Reshaping a minibinder against Pseudomonas invasin

The target is invasin from Pseudomonas, represented by a sequence that may be a single domain of the protein. Its binding site centres on an exposed strand, whose backbone offers hydrogen bonds to a partner.

Target sequence: MNIITLTMQLPEGHQLPEAGRTEVSVLNAAGAQISVSGGQGSNVAPKEPGAQQPWQYRFLVDSKTTRVGEELLVKARVYRADTALFLEAEQAFTWDGGNQHVDIPLSLAPASLAETVQAPAFGS

Starting minibinder, 74 residues: SIYEDFLKNGGFKNVRVKDKDGNIYPFSELLQKISKYYHYQAQAIADKDQILLTLIDLNDPTKTKTITFKILPQ

The two are predicted to dock like this:
């Protein structure tokens, strides 16, 4: 068995919601979910100034279920306490047959992007 | 095999499981419930006819708990 470590990267200036929910899944090339993860809570505060607590997800793969060179798809979703989708990721990587580390950058969900500051009201 | 059927049916997306008390759940609904009640990262692995659900404390990754479920045939 081999361990794949996903490092989930928050967009700059954002933190996991205090009462939010996270979901991470990994799909094989046929679309089957070979690993799933979920949780409530967040890494809301570093213990030291300037430190960031890493958000990592580890799962196991073996050659019985996954071929070397198979494309695996990582899907991540972060929900606010009110169940609104806040952050998401959808990123593929190729399993090299061994232990791997993969960075998974999350992006603001489209609804969160639509909440960006409107054009200045005084543009009148 | 049970594991091959699990993969052919979409893996964790569509699997039904039985706990130690004999209760039957769609695993996706069970995972959602567990995630609601804990400040943990829940991670699931299918092995043979079982699912091993590991709960990892986000504030202390050395604190883990594993729960086992039987995979039910589709």
């Amino acid at each position: 068995m081999n361990i794949i470590t996903l490092t989930m990267q928050l967009p700059e200036g954002h933190q996991l919601p205090e009462a939010g929910r996270t979901e991470v899944s990994v799909l094989n090339a046929a679309g089957a979910q070979i690993s799933v993860s979920g949780g409530q809570g967040s890494n809301v505060a570093p213990k030291e100034p300037g430190a960031q607590q890493p958000w990592q997800y580890r799962f196991l793969v073996d050659s019985k279920t996954t071929r070397v060179g198979e494309e695996l798809l990582v899907k991540a979703r972060v929900y606010r306490a009110d169940t609104a989708l806040f952050l998401e990721a959808e990123q593929a990587f190729t399993w090299d047959g061994g232990n791997q580390h993969v960075d998974i950058p999350l992006s603001l969900a489209p609804a969160s992007l639509a909440e960006t500051v409107q054009a200045p009201a005084f543009g009148s | 095999s049970i594991y091959e059927d699990f993969l052919k049916n979409g893996g964790f997306k569509n699997v039904r499981v039985k706990d130690k008390d004999g209760n039957i759940y769609p695993f996706s609904e069970l995972l959602q419930k567990i995630s609601k009640y804990y400040h943990y990262q829940a991670q699931a692995i299918a092995d043979k006819d079982q699912i091993l659900l590991t709960l990892i404390d986000l504030n202390d990754p050395t604190k883990t708990k594993t729960i086992t479920f039987k995979i039910l045939p589709q």

None of these binders has been made or assayed, so all structures and binding effects are predictions. At the start, the binder's third strand pairs with target V36 and G38, its loop around F12 meets target Q33, and its first helix rests on target T65. Each mutant is built from, and compared with, the best design so far.

When Q43M is introduced, the predicted complex is about as tight as before. Binder Q43, in the third strand, lies against target Y57 and hydrogen-bonds to the backbone of target R58. Methionine loses that bond and only grazes target V36 and R58, so the bond appears to count for little in this arrangement. Glutamine stays.

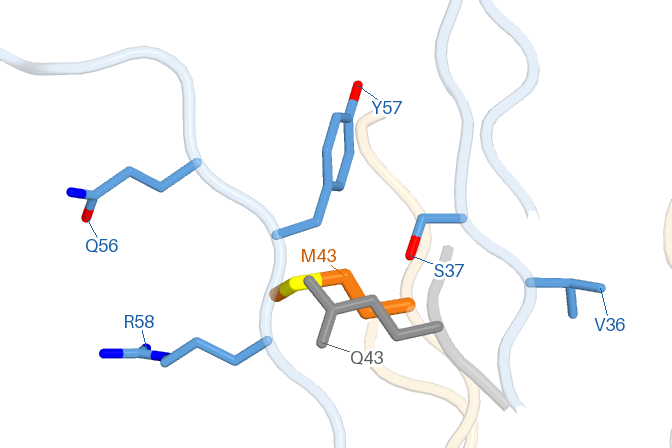
Q43M near target V36, Y57 and R58, with the old side chain gray, the new one orange and target residues blue. Only one of the repeated predictions is pictured each time, with dashes for its possible hydrogen bonds; a bond that most other predictions lack is treated as absent in the text.

The N59D variant is predicted to bind about as well as the starting design. This loop asparagine only brushes target K47, whereas aspartate forms a salt bridge with it. The cost of drawing charged groups out of water may offset their attraction, and the substitution is not kept.

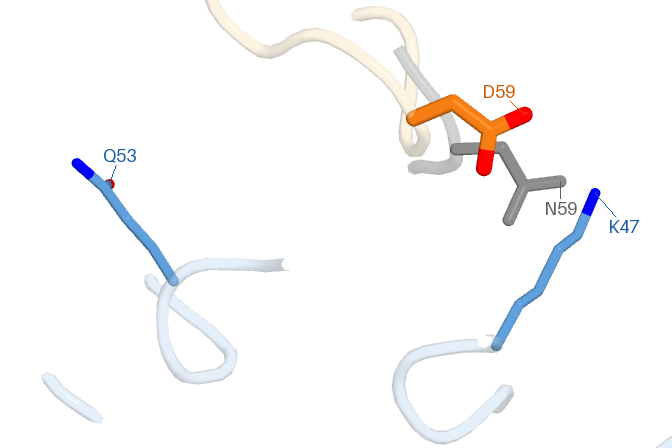
N59D beside target K47 and Q53.

With N59I, computed binding is essentially unaffected. Isoleucine gives up the faint contact with target K47 and finds no lasting replacement. Binder position 59 seems peripheral, and the starting design stands.

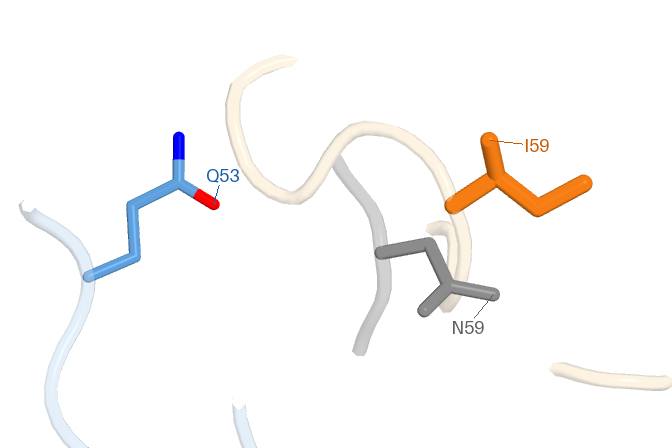
N59I beside target Q53.

When F6K/Q41L is introduced, the modelled complex is weaker. Binder F6, in the first helix, only skims target Q33, while Q41, in the third strand, hydrogen-bonds to target S37 and leans on target Y57. Leucine cannot supply that bond, but the mutant cannot be placed reliably on the target, so the cause is uncertain. Both substitutions are dropped.

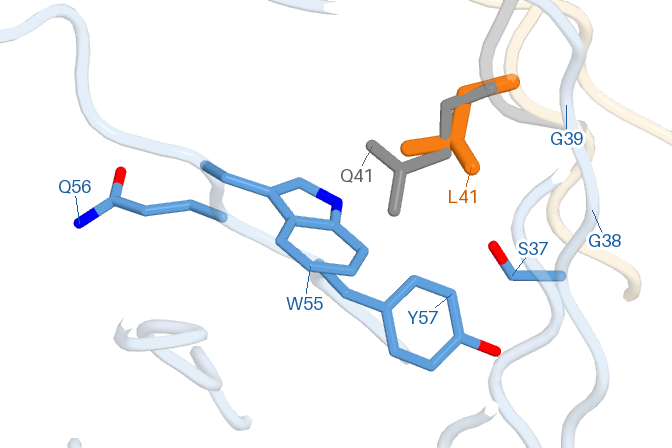
Q41L laid onto the earlier design's pose, near target S37, G38 and Y57.

The H39V variant is predicted to bind far better. Histidine at this third-strand position has no stable contact, whereas valine packs against N43 and V44 in a target helix. The binder also shifts: its Y40 now pairs with the backbone of target G38, and its A42 replaces A44 opposite target V36. Binder Q41 and Q43 leave target Y57. Valine is compact, nonpolar and well suited to strands, which plausibly favors this new alignment. H39V becomes the best design so far.

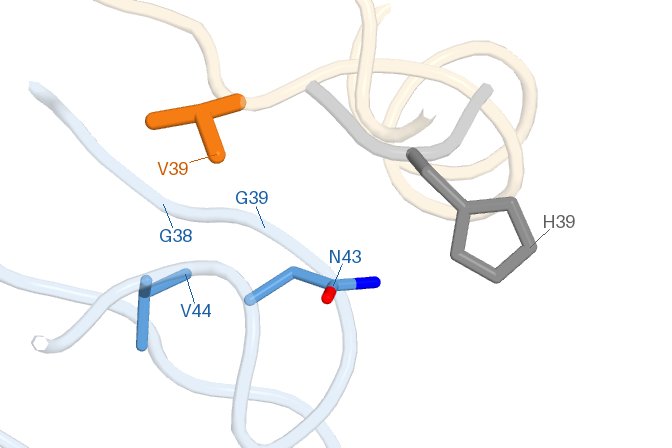
H39V near target N43 and V44, with the old binder laid onto the new pose.

With Q43L, predicted binding suffers greatly. In the shifted arrangement, binder Q43 both touches target L60 and hydrogen-bonds to its backbone. Leucine packs against target F59 and L60 but has no polar group. Unlike the earlier bond to target R58, this one appears important, and glutamine is retained.

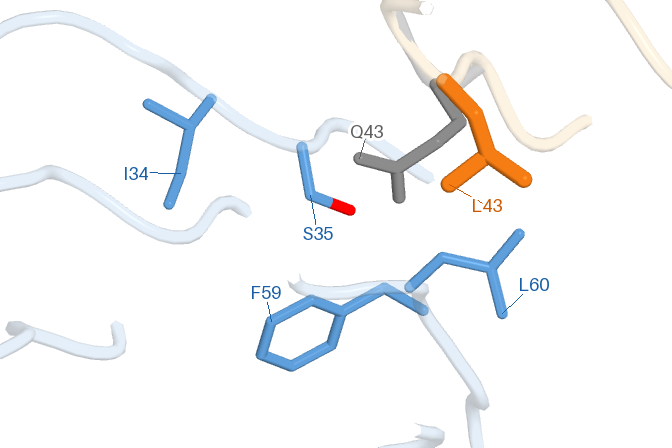
Q43L beside target F59 and L60.

When Y37D is introduced, the computed complex is weaker. The tyrosine, in the second helix, has no persistent target contact, and aspartate scarcely reaches target N43. Elsewhere, binder Q41 and Q43 gain some packing, but binder G10 and F12 lose their backbone bonds to target Q33, and binder Y3 leaves target T65. The harm therefore seems indirect, and the mutant is set aside.

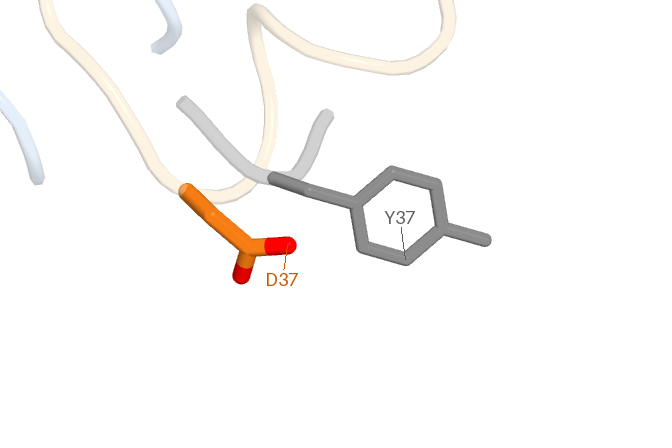
Y37D, with no target residue close enough to be drawn.

The N14K/Q32N variant is expected to bind far worse. Neither binder N14, in a loop, nor Q32, in the second helix, holds a steady contact beforehand, and the mutant has no dependable bound arrangement. The contacts do not explain this loss. Neither substitution is kept.

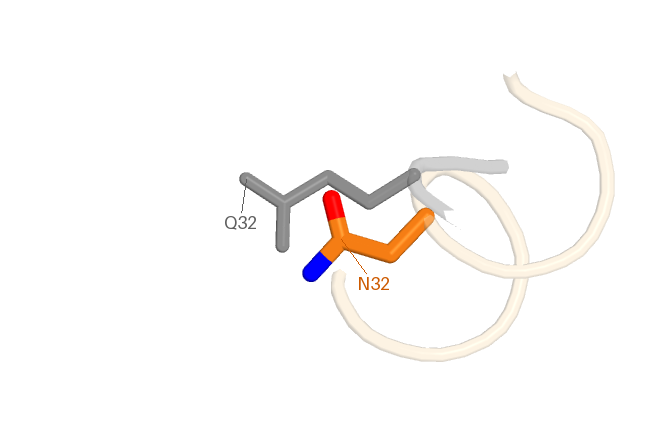
Q32N laid onto the earlier design's pose, with no target residue near enough to show.

With A42Y/L58M, modelled binding falls sharply. Binder A42 uses its backbone to bond with target S35 and V36. Tyrosine instead lies along target S37 to G39 and pairs with G38, and the binder moves. Hydrogen bonds from binder S35, Y40 and Q43 to target Q40, G38 and L60, respectively, disappear. Binder loop position 58 touches target N43 with either side chain, so the bulky tyrosine is the likelier cause, though it is not tested alone. The pair is discarded.

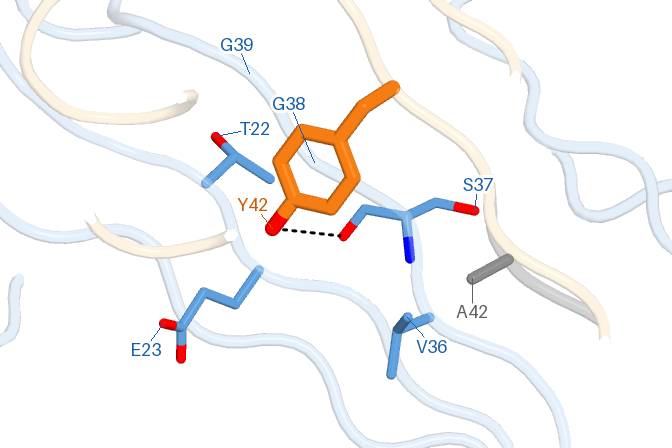
A42Y near target S37, G38 and G39, with the old binder laid onto the new pose.

When Q43L/I45L is introduced, the predicted complex is much weaker. Binder position 45, also in the third strand, makes no lasting contact before or after. Binder L43 rests on target S35 and L60 but again lacks the bond to the target backbone, suggesting that nonpolar packing cannot replace it. The H39V design stands.

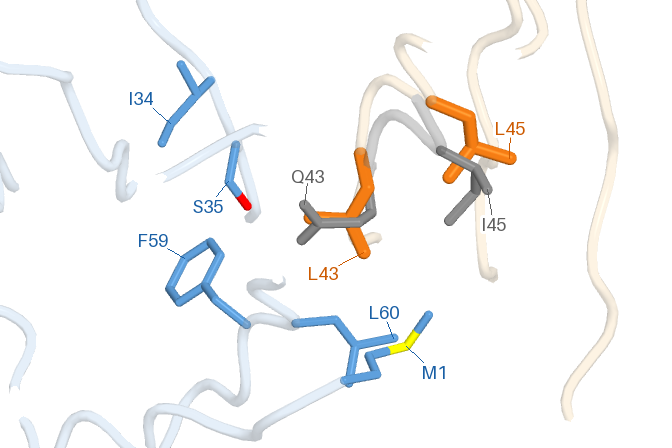
Q43L/I45L near target I34, S35, F59 and L60.

The Y3G/Y40F variant is computed to bind far worse. Glycine removes the packing of binder Y3 on target T65 and may loosen the first helix. Phenylalanine preserves the third strand's packing and its pairing with target G38, but lacks tyrosine's hydroxyl. Binder K13 also loses its bond to target Q33. The two effects cannot be separated, and both tyrosines stay.

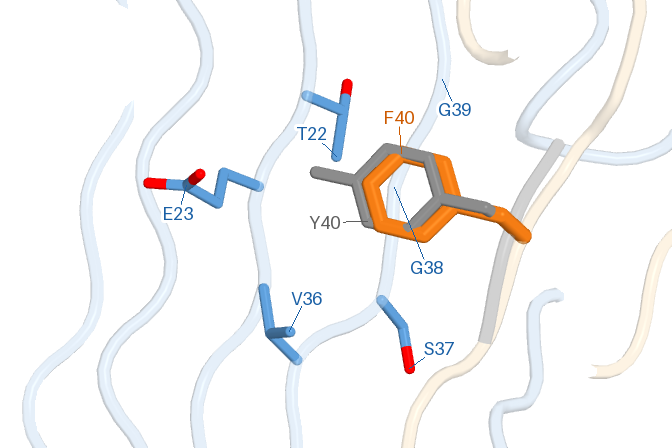
Y40F near target E23 and V36 to G39.

With F12M, predicted binding improves. This loop residue keeps its backbone bond to target Q33 and its packing along target Q33 to S35, though it no longer reaches V36. Binder A44 gains a backbone pairing with target I34, binder Y40 bonds to target S37, and binder Q41 returns to target Y57. Contacts of binder K13 and L31 are lost. Flexible methionine may let the strands settle together more easily than a rigid ring does. F12M joins H39V in the best design so far.

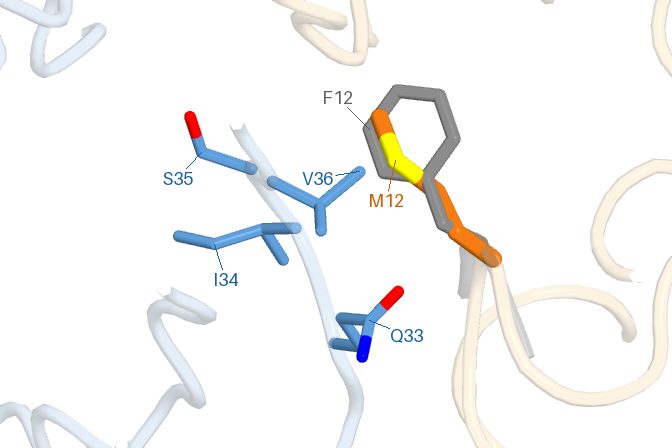
F12M beside target Q33, I34, S35 and V36.

When Q41W is introduced, the modelled complex is much weaker. Binder Q41 lies against target Y57, but with tryptophan no trustworthy placement emerges. The large ring may not fit beside the paired strands, although no new contacts are available to confirm this. Glutamine is kept.

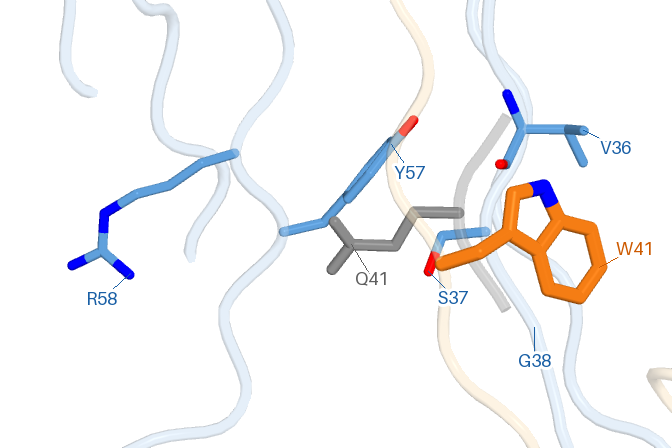
Q41W laid onto the earlier design's pose, near target S37 and Y57.

The Q32N/T62S variant is predicted to bind about equally well. Binder Q32 by now touches target R21, and asparagine trades that packing for a hydrogen bond. Binder loop position 62 has no stable contact either way. This tolerance of Q32N points to N14K as the cause of the earlier loss, although the surrounding design has changed. Neither substitution is carried forward.

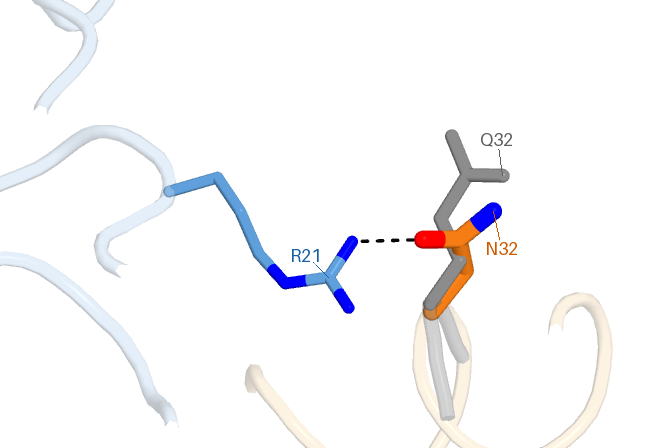
Q32N beside target R21.

With F6A/Q43L, computed binding suffers badly. Binder F6 has only a glancing contact with target Q33, though its ring could support the binder's fold, and leucine again cannot bond to the backbone of target L60. No reliable complex emerges. Since Q43L alone was very damaging, little can be inferred about F6A, and both are dropped.

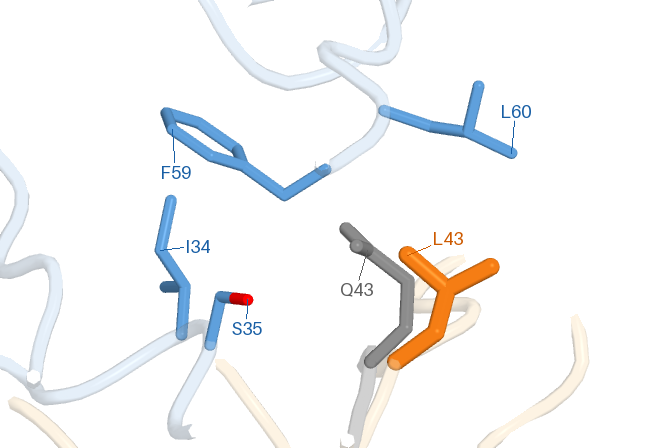
Q43L laid onto the earlier design's pose, near target F59 and L60.

When S35Y/A44F is introduced, the predicted complex is tighter. Binder S35, in the second helix, touches only target G39, while tyrosine spreads across target R21, G39 and Q40 and forms a backbone bond with Q40. In the third strand, phenylalanine keeps alanine's pairing and packing with target I34. Binder M12, K13 and Q32 gain contacts, while L7 and A42 give some up. The rings probably cover more target surface, but neither can be credited alone. Both are kept.

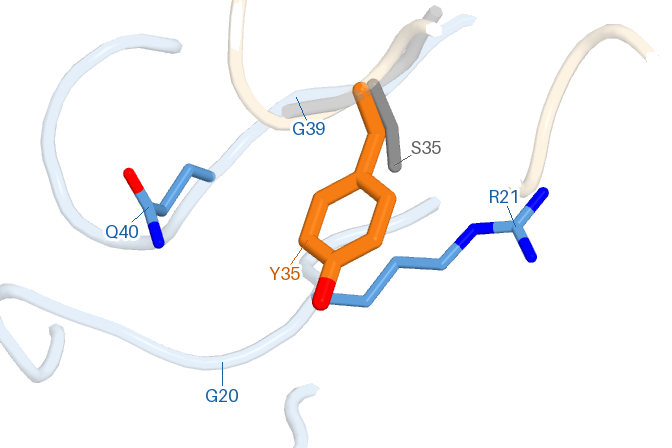
S35Y beside target G20, R21, G39 and Q40.

The best design overall is F12M/S35Y/H39V/A44F. It is predicted to bind far better than the starting design, and its interface is modelled with confidence.

Final sequence: SIYEDFLKNGGMKNVRVKDKDGNIYPFSELLQKIYKYYVYQAQFIADKDQILLTLIDLNDPTKTKTITFKILPQ

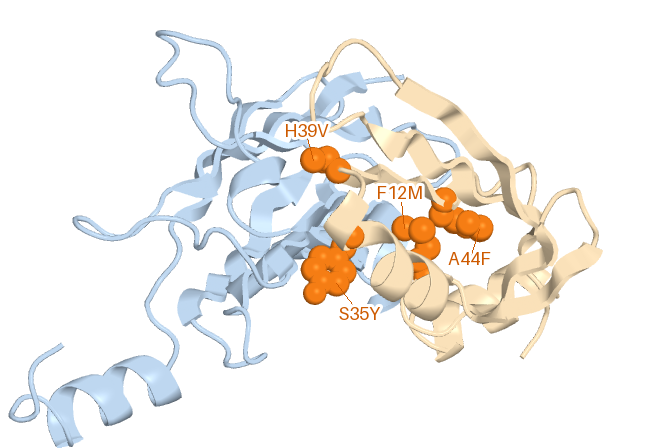
The whole final complex, with the target pale blue, the binder pale orange and side chains that differ from the start as orange spheres.

The predictions favor a binder that pairs its backbone with the target's exposed strand: binder positions 40, 42 and 44 meet target G38, V36 and I34, while binder G10 and M12 hold target Q33. Around this frame, they favor compact valine at 39 against target N43, flexible methionine at 12, and glutamine at 43 to reach the backbone of target L60. Aromatic residues at binder 35 and 44 help as a pair. Binder Y40, which finally hydrogen-bonds to target R21 and E23, seems worth preserving, as does a small residue at 42.

The predictions disfavor leucine at binder position 43, tryptophan at 41 and aspartate at 37, and give no reward for a peripheral salt bridge from 59. Added bulk appears useful against this target only where it leaves the backbone pairing intact.